Single substitutions and combinations in a nanobody against a STAS/SEC14 domain-containing protein from Hymenobacter

The target is a STAS/SEC14 domain-containing protein from Hymenobacter: MPTFRKLVDTPSLTVSYDGPNNWLYVEWKGEHDETSVFAGFELIVRCLQAWECKKILNDSSQVTSSWETAAQWLGHDFFKCIAQKGVRYVAWIYSPQWSDRHAIDASLQFVTNPIVIMFEELATAYAWLKQSQ
The binder is a nanobody, and its starting sequence is: QVQLVESGGGLVQAGGSLRLSCAASGYTISDYNHGWFRQAPGKEREGVAAMLADGITILYADSVKGRFTISRDKGKNTVYLQMDSLKPEDTATYYCAARDPDDRNVQYPHWGQGTQVTVSS

Backbone model:
């Protein structure tokens, strides 16, 4: 198996398997709305069916749009689904465009599994996720 | 020291109402997010209602919308869950949880001991 392998590579979303860390690295880029976020989530779930991972590094740092609509959807379906696929830890990196954490807090209020930690920088997210058991 | 104590649970017939209380101590409730969760035997704990620290942003699970209302009384440092039109499916242990919204960990770290709600048909 290659040590780092792109599974999805579009202008708006990259999903890579990190072999040494055995996790998915998900990078969202550009503008997103409810439709594009839902499509991205379906792609992530498909990757988890093929690649059993307990961890996701979720990178929104290159997102240029607000997340309010997608945030509502996140709280209802996505995290439940990935937890059922075996994901236990998510490190989620904010977009600089997300100045108001309240919208993201609202979407995550009911998430009990997996464990989700929010970060401002990739390096700290990476370090935390690597240490998670 | 953040502490949460739930009360107001009990046995009620379907269609009835209960009001749960969550008495908070060791912090000011307007500084924290609060959630009500429930867990039935053999099921995972699930979110029911949440109110963010601003007192304006409120969420409900779809299964309880229109029947349950979260509120708070800052003078009593207490969070409430009003439960109307109760159904047997609402039978569960109900937990109050609190979280500092400035914490990067989105999981609730503070929980009460729970109060039992049983809805009979």
């Amino acid at each position: 198996m290659p040590t780092f392998r792109k599974l999805v590579d579009t202008p708006s979303l990259t999903v890579s398997y990190d072999g040494p860390n055995n996790w998915l690295y998900v990078e969202w880029k550009g503008e997103h709305d409810e439709t594009s976020v839902f499509a991205g989530f379906e792609l992530i779930v498909r990757c988890l069916q093929a690649w059993e991972c307990k961890k996701i590094l979720n990178d929104s740092s290159q997102v240029t749009s607000s997340w309010e609509t997608a945030a509502q959807w996140l709280g209802h379906d996505f995290f439940k689904c990935i937890a059922q696929k075996g994901v236990r830890y998510v490190a989620w990196i904010y977009s600089p465009q997300w100045s108001d954490r309240h919208a993201i807090d609202a979407s995550l209020q009911f998430v009990t599994n997996p464990i989700v930690i929010m970060f401002e920088e990739l390096a700290t997210a990476y370090a935390w996720l690597k240490q998670s058991q | 020291q953040v502490q949460l104590v739930e009360s107001g649970g009990g046995l009620v017939q379907a269609g009835g109402s209960l009001r749960l209380s969550c008495a908070a101590s060791g912090y000011t409730i307007s500084d924290y997010n609060h959630g009500w969760f429930r867990q039935a035997p053999g099921k995972e704990r699930e979110g029911v209602a949440a109110m963010l620290a601003d007192g304006i942003t409120i969420l409900y699970a779809d299964s309880v919308k229109g029947r349950f209302t979260i509120s708070r009384d800052k003078g009593k440092n207490t969070v409430y869950l009003q439960m109307d039109s109760l159904k047997p499916e609402d039978t569960a242990t109900y937990y109050c949880a609190a979280r500092d919204p400035d914490d990067r960990n989105v999981q609730y770290p503070h929980w009460g001991q729970g109060t039992q709600v049983t809805v009979s048909s």
The structures here are modelled, and each outcome is a computed prediction about the interface, not a measured affinity. Residues are numbered sequentially along each chain.

Q: The first step makes the substitution R104F in CDR3 of the starting design. The binder's R104 shares a backbone-to-backbone hydrogen bond with the target's M118, and its side chain lies against the same residue. In which direction is binding predicted to move?

A: Downward; binding is predicted to deteriorate, so the starting design remains the current lead. The model no longer places F104 with any confidence, so neither contact with M118 can be counted on. A likely reason is that phenylalanine's stiff, bulky ring is harder to fit along this strand than arginine's long, flexible chain.

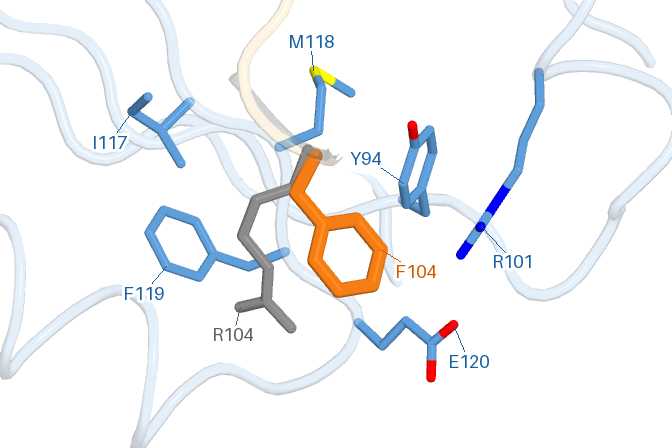
Close-up of R104F, with the old side chain in gray, the new one in orange and the target's residues, including M118, I117 and F119, in blue. Throughout, dashed lines are the polar contacts of just the one model drawn; some don't hold up in repeat predictions, and the text doesn't count them.

Q: Next comes Q107N, also in CDR3. The binder's Q107 sits against T112 and I115 of the target, and its side chain hydrogen-bonds to the backbone of P114. Does the substitution look like a gain or a loss for binding?

A: Seemingly a gain: binding is predicted to improve, and Q107N is carried forward into the current lead. The N107 side chain is modelled hydrogen-bonding to the target backbone at T112, P114 and V116, while still resting against I115. Asparagine has the same amide group as glutamine on a shorter chain, which probably suits the close quarters beside this stretch of backbone.

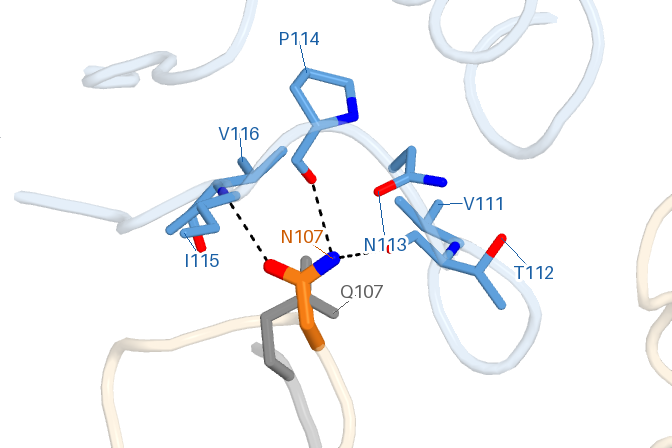
Close-up of Q107N, with target residues T112, P114, I115 and V116 among those drawn.

Q: Three substitutions now arrive together: I56R and L59R in CDR2, and D100R in CDR3. In the current lead, I56 and D100 have no steady contact with the target, while L59 lies against the target's A106. Is the combination deleterious to predicted binding?

A: No; it is predicted to be advantageous, and all three substitutions join the current lead. R59 now hydrogen-bonds through its side chain to the backbone of S107 and rests against F110. R56 and R100 still make no steady contact. Elsewhere, L52 gains contact with D105, W111 reaches T112, and the hydrogen bond from Y108 moves from the side chain of Q109 to its backbone. Arginine at 59 can pair a polar tip with a long carbon chain, which may help, but the three changes were never separated, so none can take the credit alone.

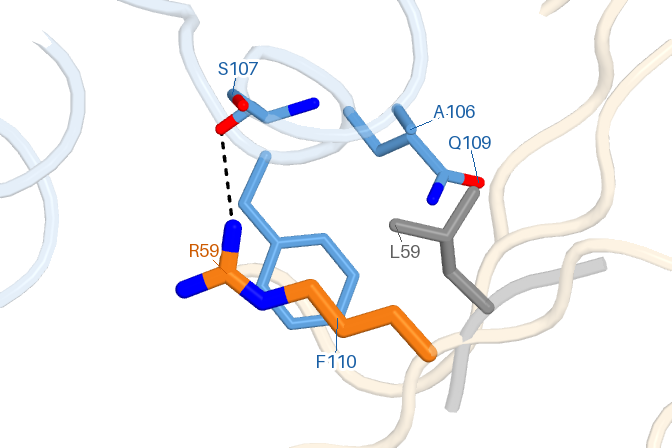
Close-up of L59R, with target residues A106, S107, Q109 and F110 drawn.

Q: The following step is I58T in CDR2. The binder's I58 has no steady contact with the target. Which way is binding predicted to go?

A: No directional change; the prediction is about level, and the current lead stays as it was. T58 comes only slightly near the target's Q109. With so little contact before or after, exchanging a greasy side chain for a small polar one probably has little to act on.

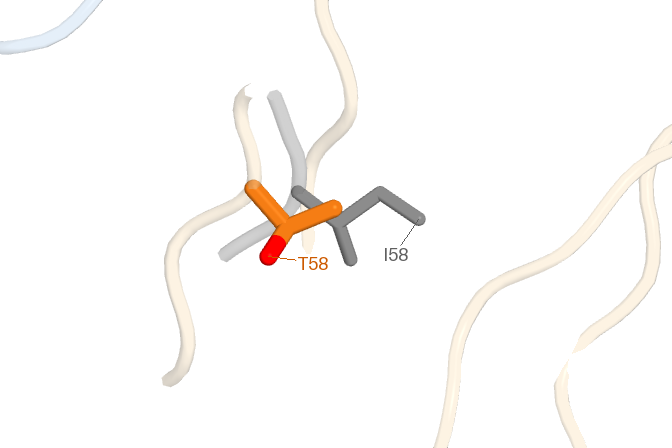
Close-up of I58T, where no target residue is close enough to be drawn.

Q: Y108W changes one aromatic residue for another in CDR3. The side chain of Y108 hydrogen-bonds to the backbone of the target's Q109 and rests against that residue. Would this be a gain or a loss?

A: Seemingly a heavy loss: binding is predicted to be far worse, and Y108 is kept. The listed contacts do not explain it, because W108 is modelled with the same hydrogen bond and the same packing against Q109. Tryptophan's larger ring system may simply fit less comfortably here.

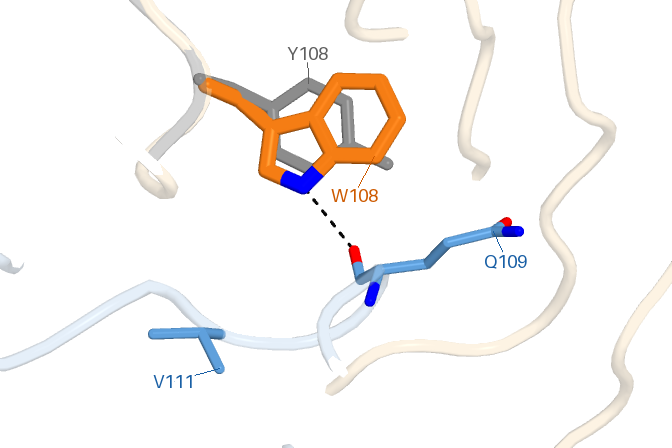
Close-up of Y108W, with target residues Q109 and V111 drawn.

Q: At position 52 in CDR2, the step is L52F. The binder's L52 sits among H102, D105, A106 and Q109 of the target. Is the substitution deleterious to predicted binding?

A: Yes, strongly so; the prediction is far worse, and the current lead is unchanged. F52 still touches all four residues, but the surroundings shift: D54 loses its hydrogen bond to H102, V106 loses its contact with M118, and Y108 bonds to the side chain of Q109 instead of its backbone. A wide, flat ring may fill this spot less well than leucine's compact branched chain.

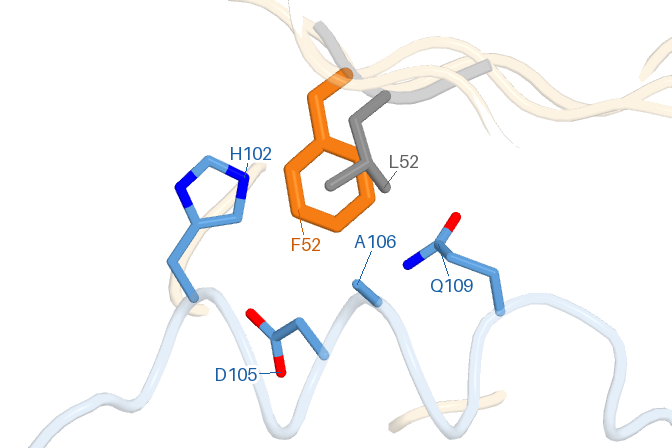
Close-up of L52F, with target residues H102, D105, A106 and Q109 drawn.

Q: The same position is tried with a small polar residue, L52S. Again the starting point is L52, nestled among H102, D105, A106 and Q109. What is the predicted direction?

A: Downward, and by a large margin, so L52 stays in the current lead. S52 keeps only a faint contact with Q109, and the hydrogen bond from D54 to H102 disappears as well. Serine is probably too short and too polar to replace the greasy contact that leucine provides.

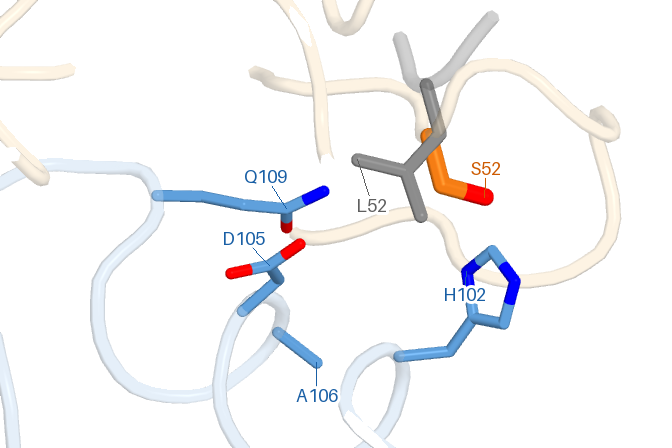
Close-up of L52S, with target residues H102, D105, A106 and Q109 drawn.

Q: This step combines three CDR3 substitutions: R104F, N105M and Y108W. In the current lead, R104 shares the backbone hydrogen bond with M118, N105 rests against I117, and Y108 both bonds to the backbone of Q109 and packs against it. Gain or loss?

A: Seemingly a large loss; binding is predicted to be far worse, and none of the three is adopted. The model cannot place any of the new residues reliably. R104F and Y108W each had a poor prediction alone, so added bulk along this loop is a plausible cause, though the share due to N105M remains unknown.

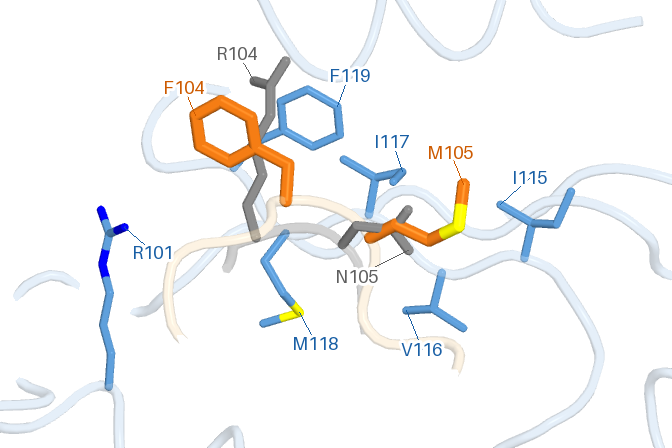
Close-up of R104F and N105M, with target residues I117, M118 and F119 among those drawn.

Q: D103S also falls in CDR3. The backbone of the binder's D103 hydrogen-bonds to the target's R101. Is the change deleterious?

A: Yes, it is predicted to be deleterious, and D103 is retained. S103 has no steady contact with the target. Serine has a backbone too, so the lost bond is not a full explanation; removing a negative charge close to a positively charged arginine may contribute.

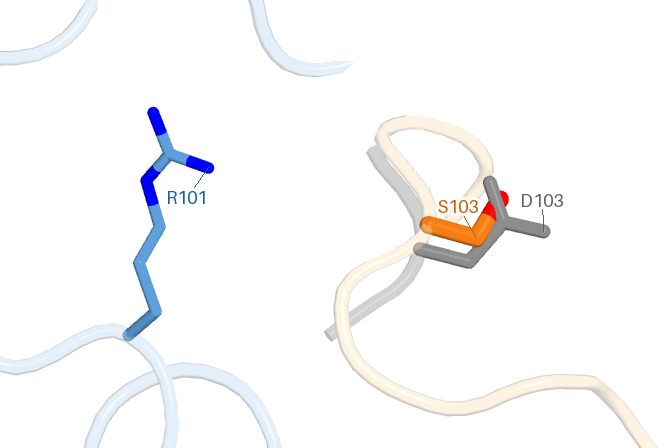
Close-up of D103S, with target residue R101 drawn.

Q: Position 52 is revisited with L52Y, a ring that carries a hydroxyl group. L52 still lies against H102, D105, A106 and Q109. Which way does the prediction move?

A: Downward; binding is predicted to be worse, and leucine stays. Y52 remains against H102 and D105 but gives up A106 and Q109. As with phenylalanine, the ring is probably a poor match for the space leucine fills, though the contacts do not show why tyrosine's predicted loss is the milder of the two.

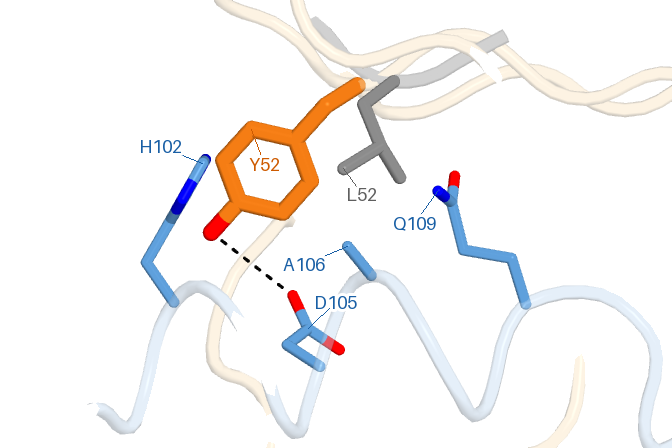
Close-up of L52Y, with target residues H102, D105, A106 and Q109 drawn.

Q: T57Q lengthens a polar side chain in CDR2. The binder's T57 makes only light contact with H102, A106 and Q109 of the target. Does it look like a gain or a loss?

A: Seemingly a loss; the prediction is worse, and T57 remains. Q57 is left with light contact to A106 and Q109 only, and the nearby D54 loses its hydrogen bond to H102. The longer glutamine may crowd the area around that histidine.

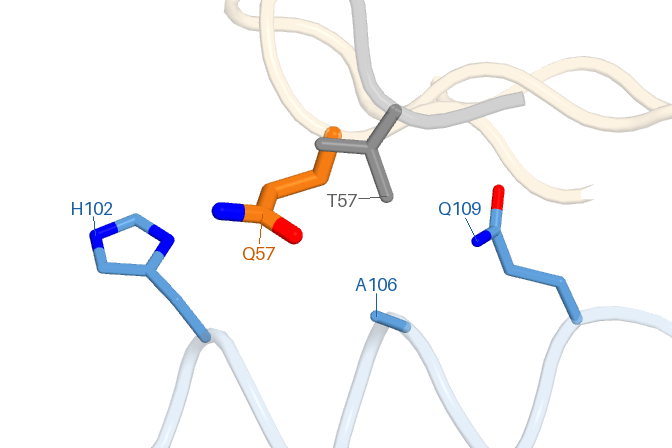
Close-up of T57Q, with target residues H102, A106 and Q109 drawn.

Q: I29F moves attention to CDR1. The binder's I29 has no steady contact with the target. Is the substitution deleterious to predicted binding?

A: No; it is predicted to be advantageous, and F29 enters the current lead. F29 does not touch the target steadily either. Elsewhere, R59 gains a hydrogen bond to the backbone of A106, Y108 now bonds to the side chain of Q109 instead of its backbone, and W111 loses T112. Any benefit is presumably indirect, perhaps through the larger aromatic side chain supporting the binder's own loops, but the contacts do not settle it.

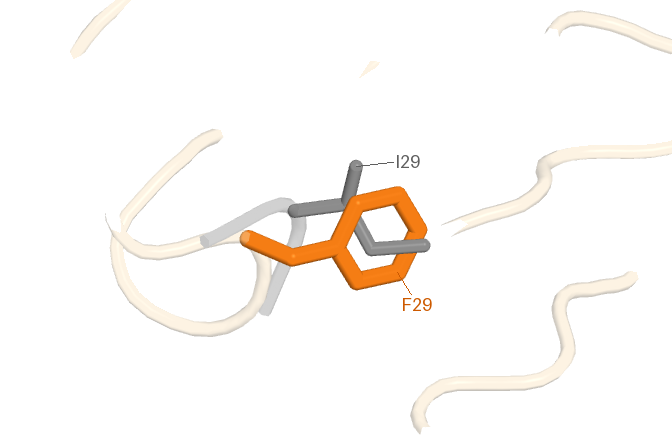
Close-up of I29F, where no target residue is close enough to be drawn.

Q: R104M returns to position 104 with a flexible, uncharged side chain. R104 holds the backbone-to-backbone hydrogen bond with M118 and lies against that residue. What direction is expected?

A: No directional change; the prediction is about the same, and the current lead keeps R104. M104 preserves the backbone hydrogen bond, while its side chain rests against F119 instead of M118. Arginine's charge therefore seems unnecessary here, and a long, flexible chain seems to be enough.

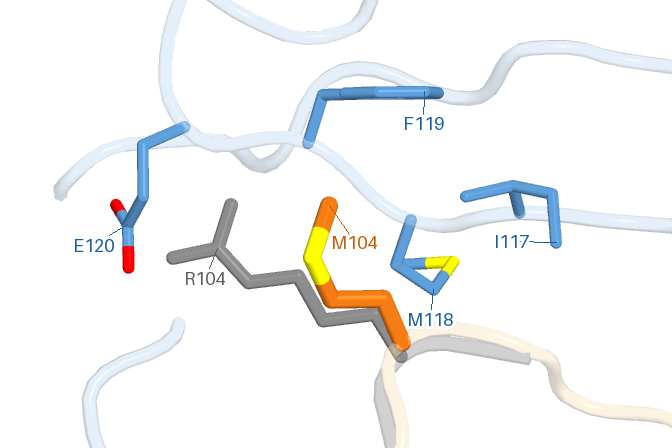
Close-up of R104M, with target residues I117, M118, F119 and E120 drawn.

Q: P101H replaces a proline in CDR3. The binder's P101 makes slight contact with the target's D105. Gain or loss?

A: Seemingly a loss; binding is predicted to be worse, and P101 stays. H101 has the same slight contact with D105. R59 picks up S107 and N107 gains a hydrogen bond to the backbone of V111, yet A50 loses its contact with F110. Proline is unusually rigid, so replacing it may loosen the loop.

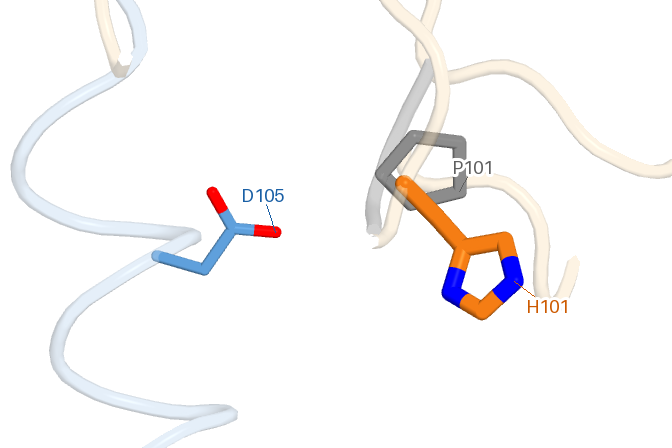
Close-up of P101H, with target residue D105 drawn.

Q: Another CDR3 combination follows: R104T, N105D and Y108L. R104 bonds to and rests against M118, N105 sits against I117, and Y108 hydrogen-bonds to the side chain of Q109 while packing against it. Is this set deleterious?

A: Yes, severely, by prediction; the result is far worse and the current lead is untouched. None of the three new residues is placed reliably. Shortening 104, adding a negative charge beside greasy I117 and removing the aromatic ring at 108 could each do harm, but the step does not separate them.

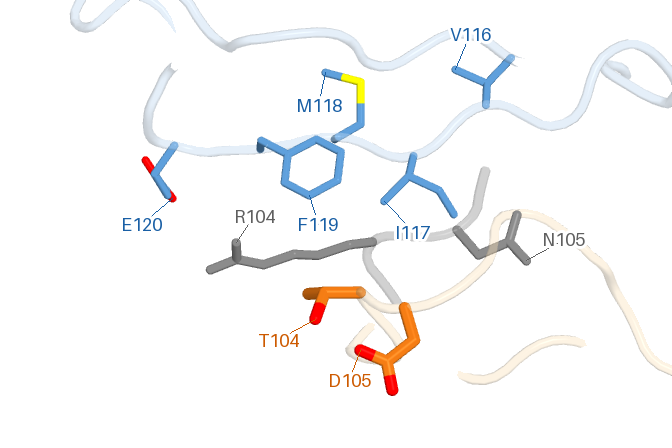
Close-up of R104T and N105D, with the variant laid onto the earlier design's pose and target residues I117, M118 and F119 among those drawn.

Q: P101Y puts a large aromatic residue where P101 lightly touches D105. Which way is binding predicted to shift?

A: Downward; the prediction is worse, and proline is kept. Y101 touches D105 just as lightly, while A50 loses F110 and R59 loses its hydrogen bond to the backbone of A106. Losing proline's rigidity would again fit the result, as it does for histidine.

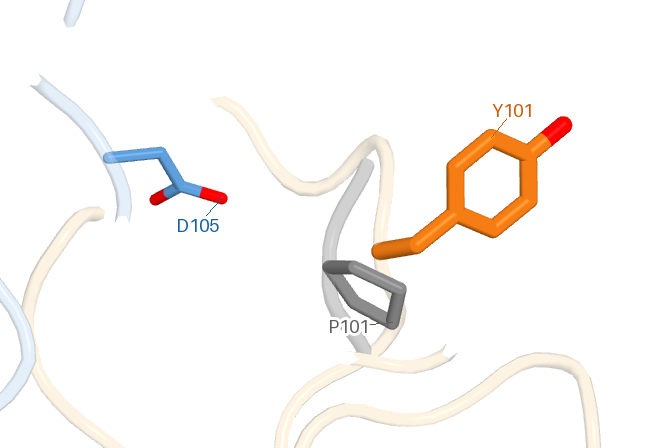
Close-up of P101Y, with target residue D105 drawn.

Q: Here N33R in CDR1, R59V in CDR2 and R104M in CDR3 are combined. N33 hydrogen-bonds to D105, R59 bonds to the backbone of A106 and rests against F110, and R104 bonds to and lies against M118. A gain or a loss?

A: Seemingly a large loss; binding is predicted to be far worse, and the current lead stands. The model places none of the three new residues confidently. R104M was about neutral alone, so suspicion falls on the other two: valine cannot make arginine's side-chain hydrogen bond, and arginine is much bulkier than asparagine. Their separate effects remain unknown.

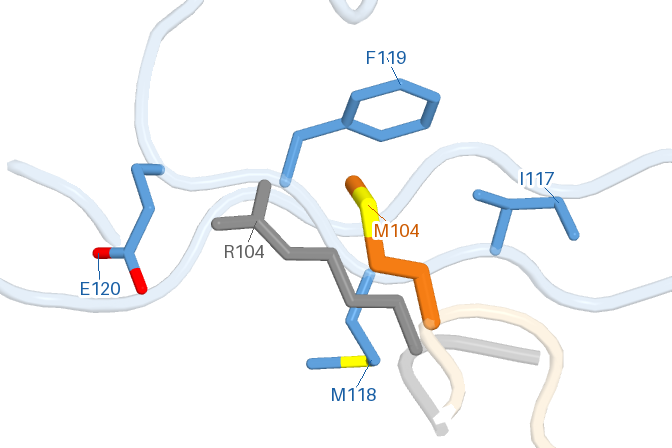
Close-up of R104M, with target residues I117, M118, F119 and E120 drawn.

Q: Which design leads after all these steps?

A: It is the starting nanobody with I29F, I56R, L59R, D100R and Q107N, and it is predicted to be far better than the start. Its sequence is: QVQLVESGGGLVQAGGSLRLSCAASGYTFSDYNHGWFRQAPGKEREGVAAMLADGRTIRYADSVKGRFTISRDKGKNTVYLQMDSLKPEDTATYYCAARRPDDRNVNYPHWGQGTQVTVSS

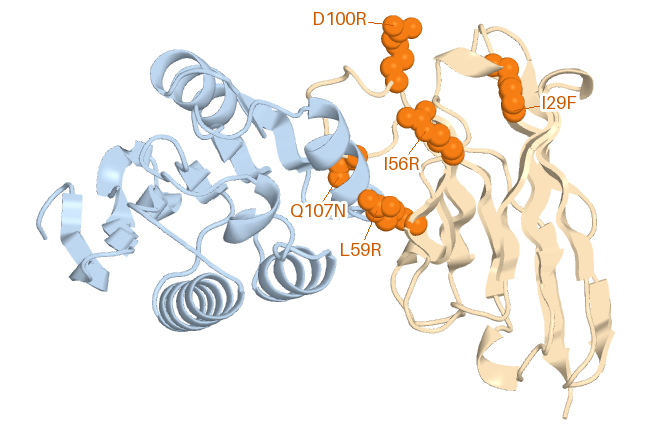
The whole final complex, with the target in pale blue, the binder in pale orange and the side chains that differ from the start as orange spheres.

Q: What does this target want from a binder?

A: The predictions favor a CDR3 that runs along the target's 115–118 strand, with CDR2 resting on the helix around H102, D105 and A106 and on the nearby loop at Q109 and F110. Position 52 wants leucine: serine loses most of the contact, and both aromatic rings tried do worse. Position 107 favors a short amide, asparagine, which can hydrogen-bond to the target's backbone. Position 108 favors tyrosine over tryptophan; leucine there was tried only in a combination. Position 104 appears to accept a long, flexible side chain, charged or not, but not phenylalanine.

Around these, the predictions favor keeping P101, D103 and T57, since each substitution tried there lowers predicted binding. Arginine at 59 looks useful for its hydrogen bond and its contact with F110, although it arrived with two other changes and was removed only alongside others. N33 and R99 both engage the acidic D105, N33 by a hydrogen bond and R99 by a salt bridge, so keeping them is sensible, though neither was tested alone. F29 is favored without touching the target, a reminder that a useful substitution need not sit at the interface. The main things to avoid are extra bulk at 52 or 108, a small polar residue at 52, and several simultaneous changes across 104, 105 and 108.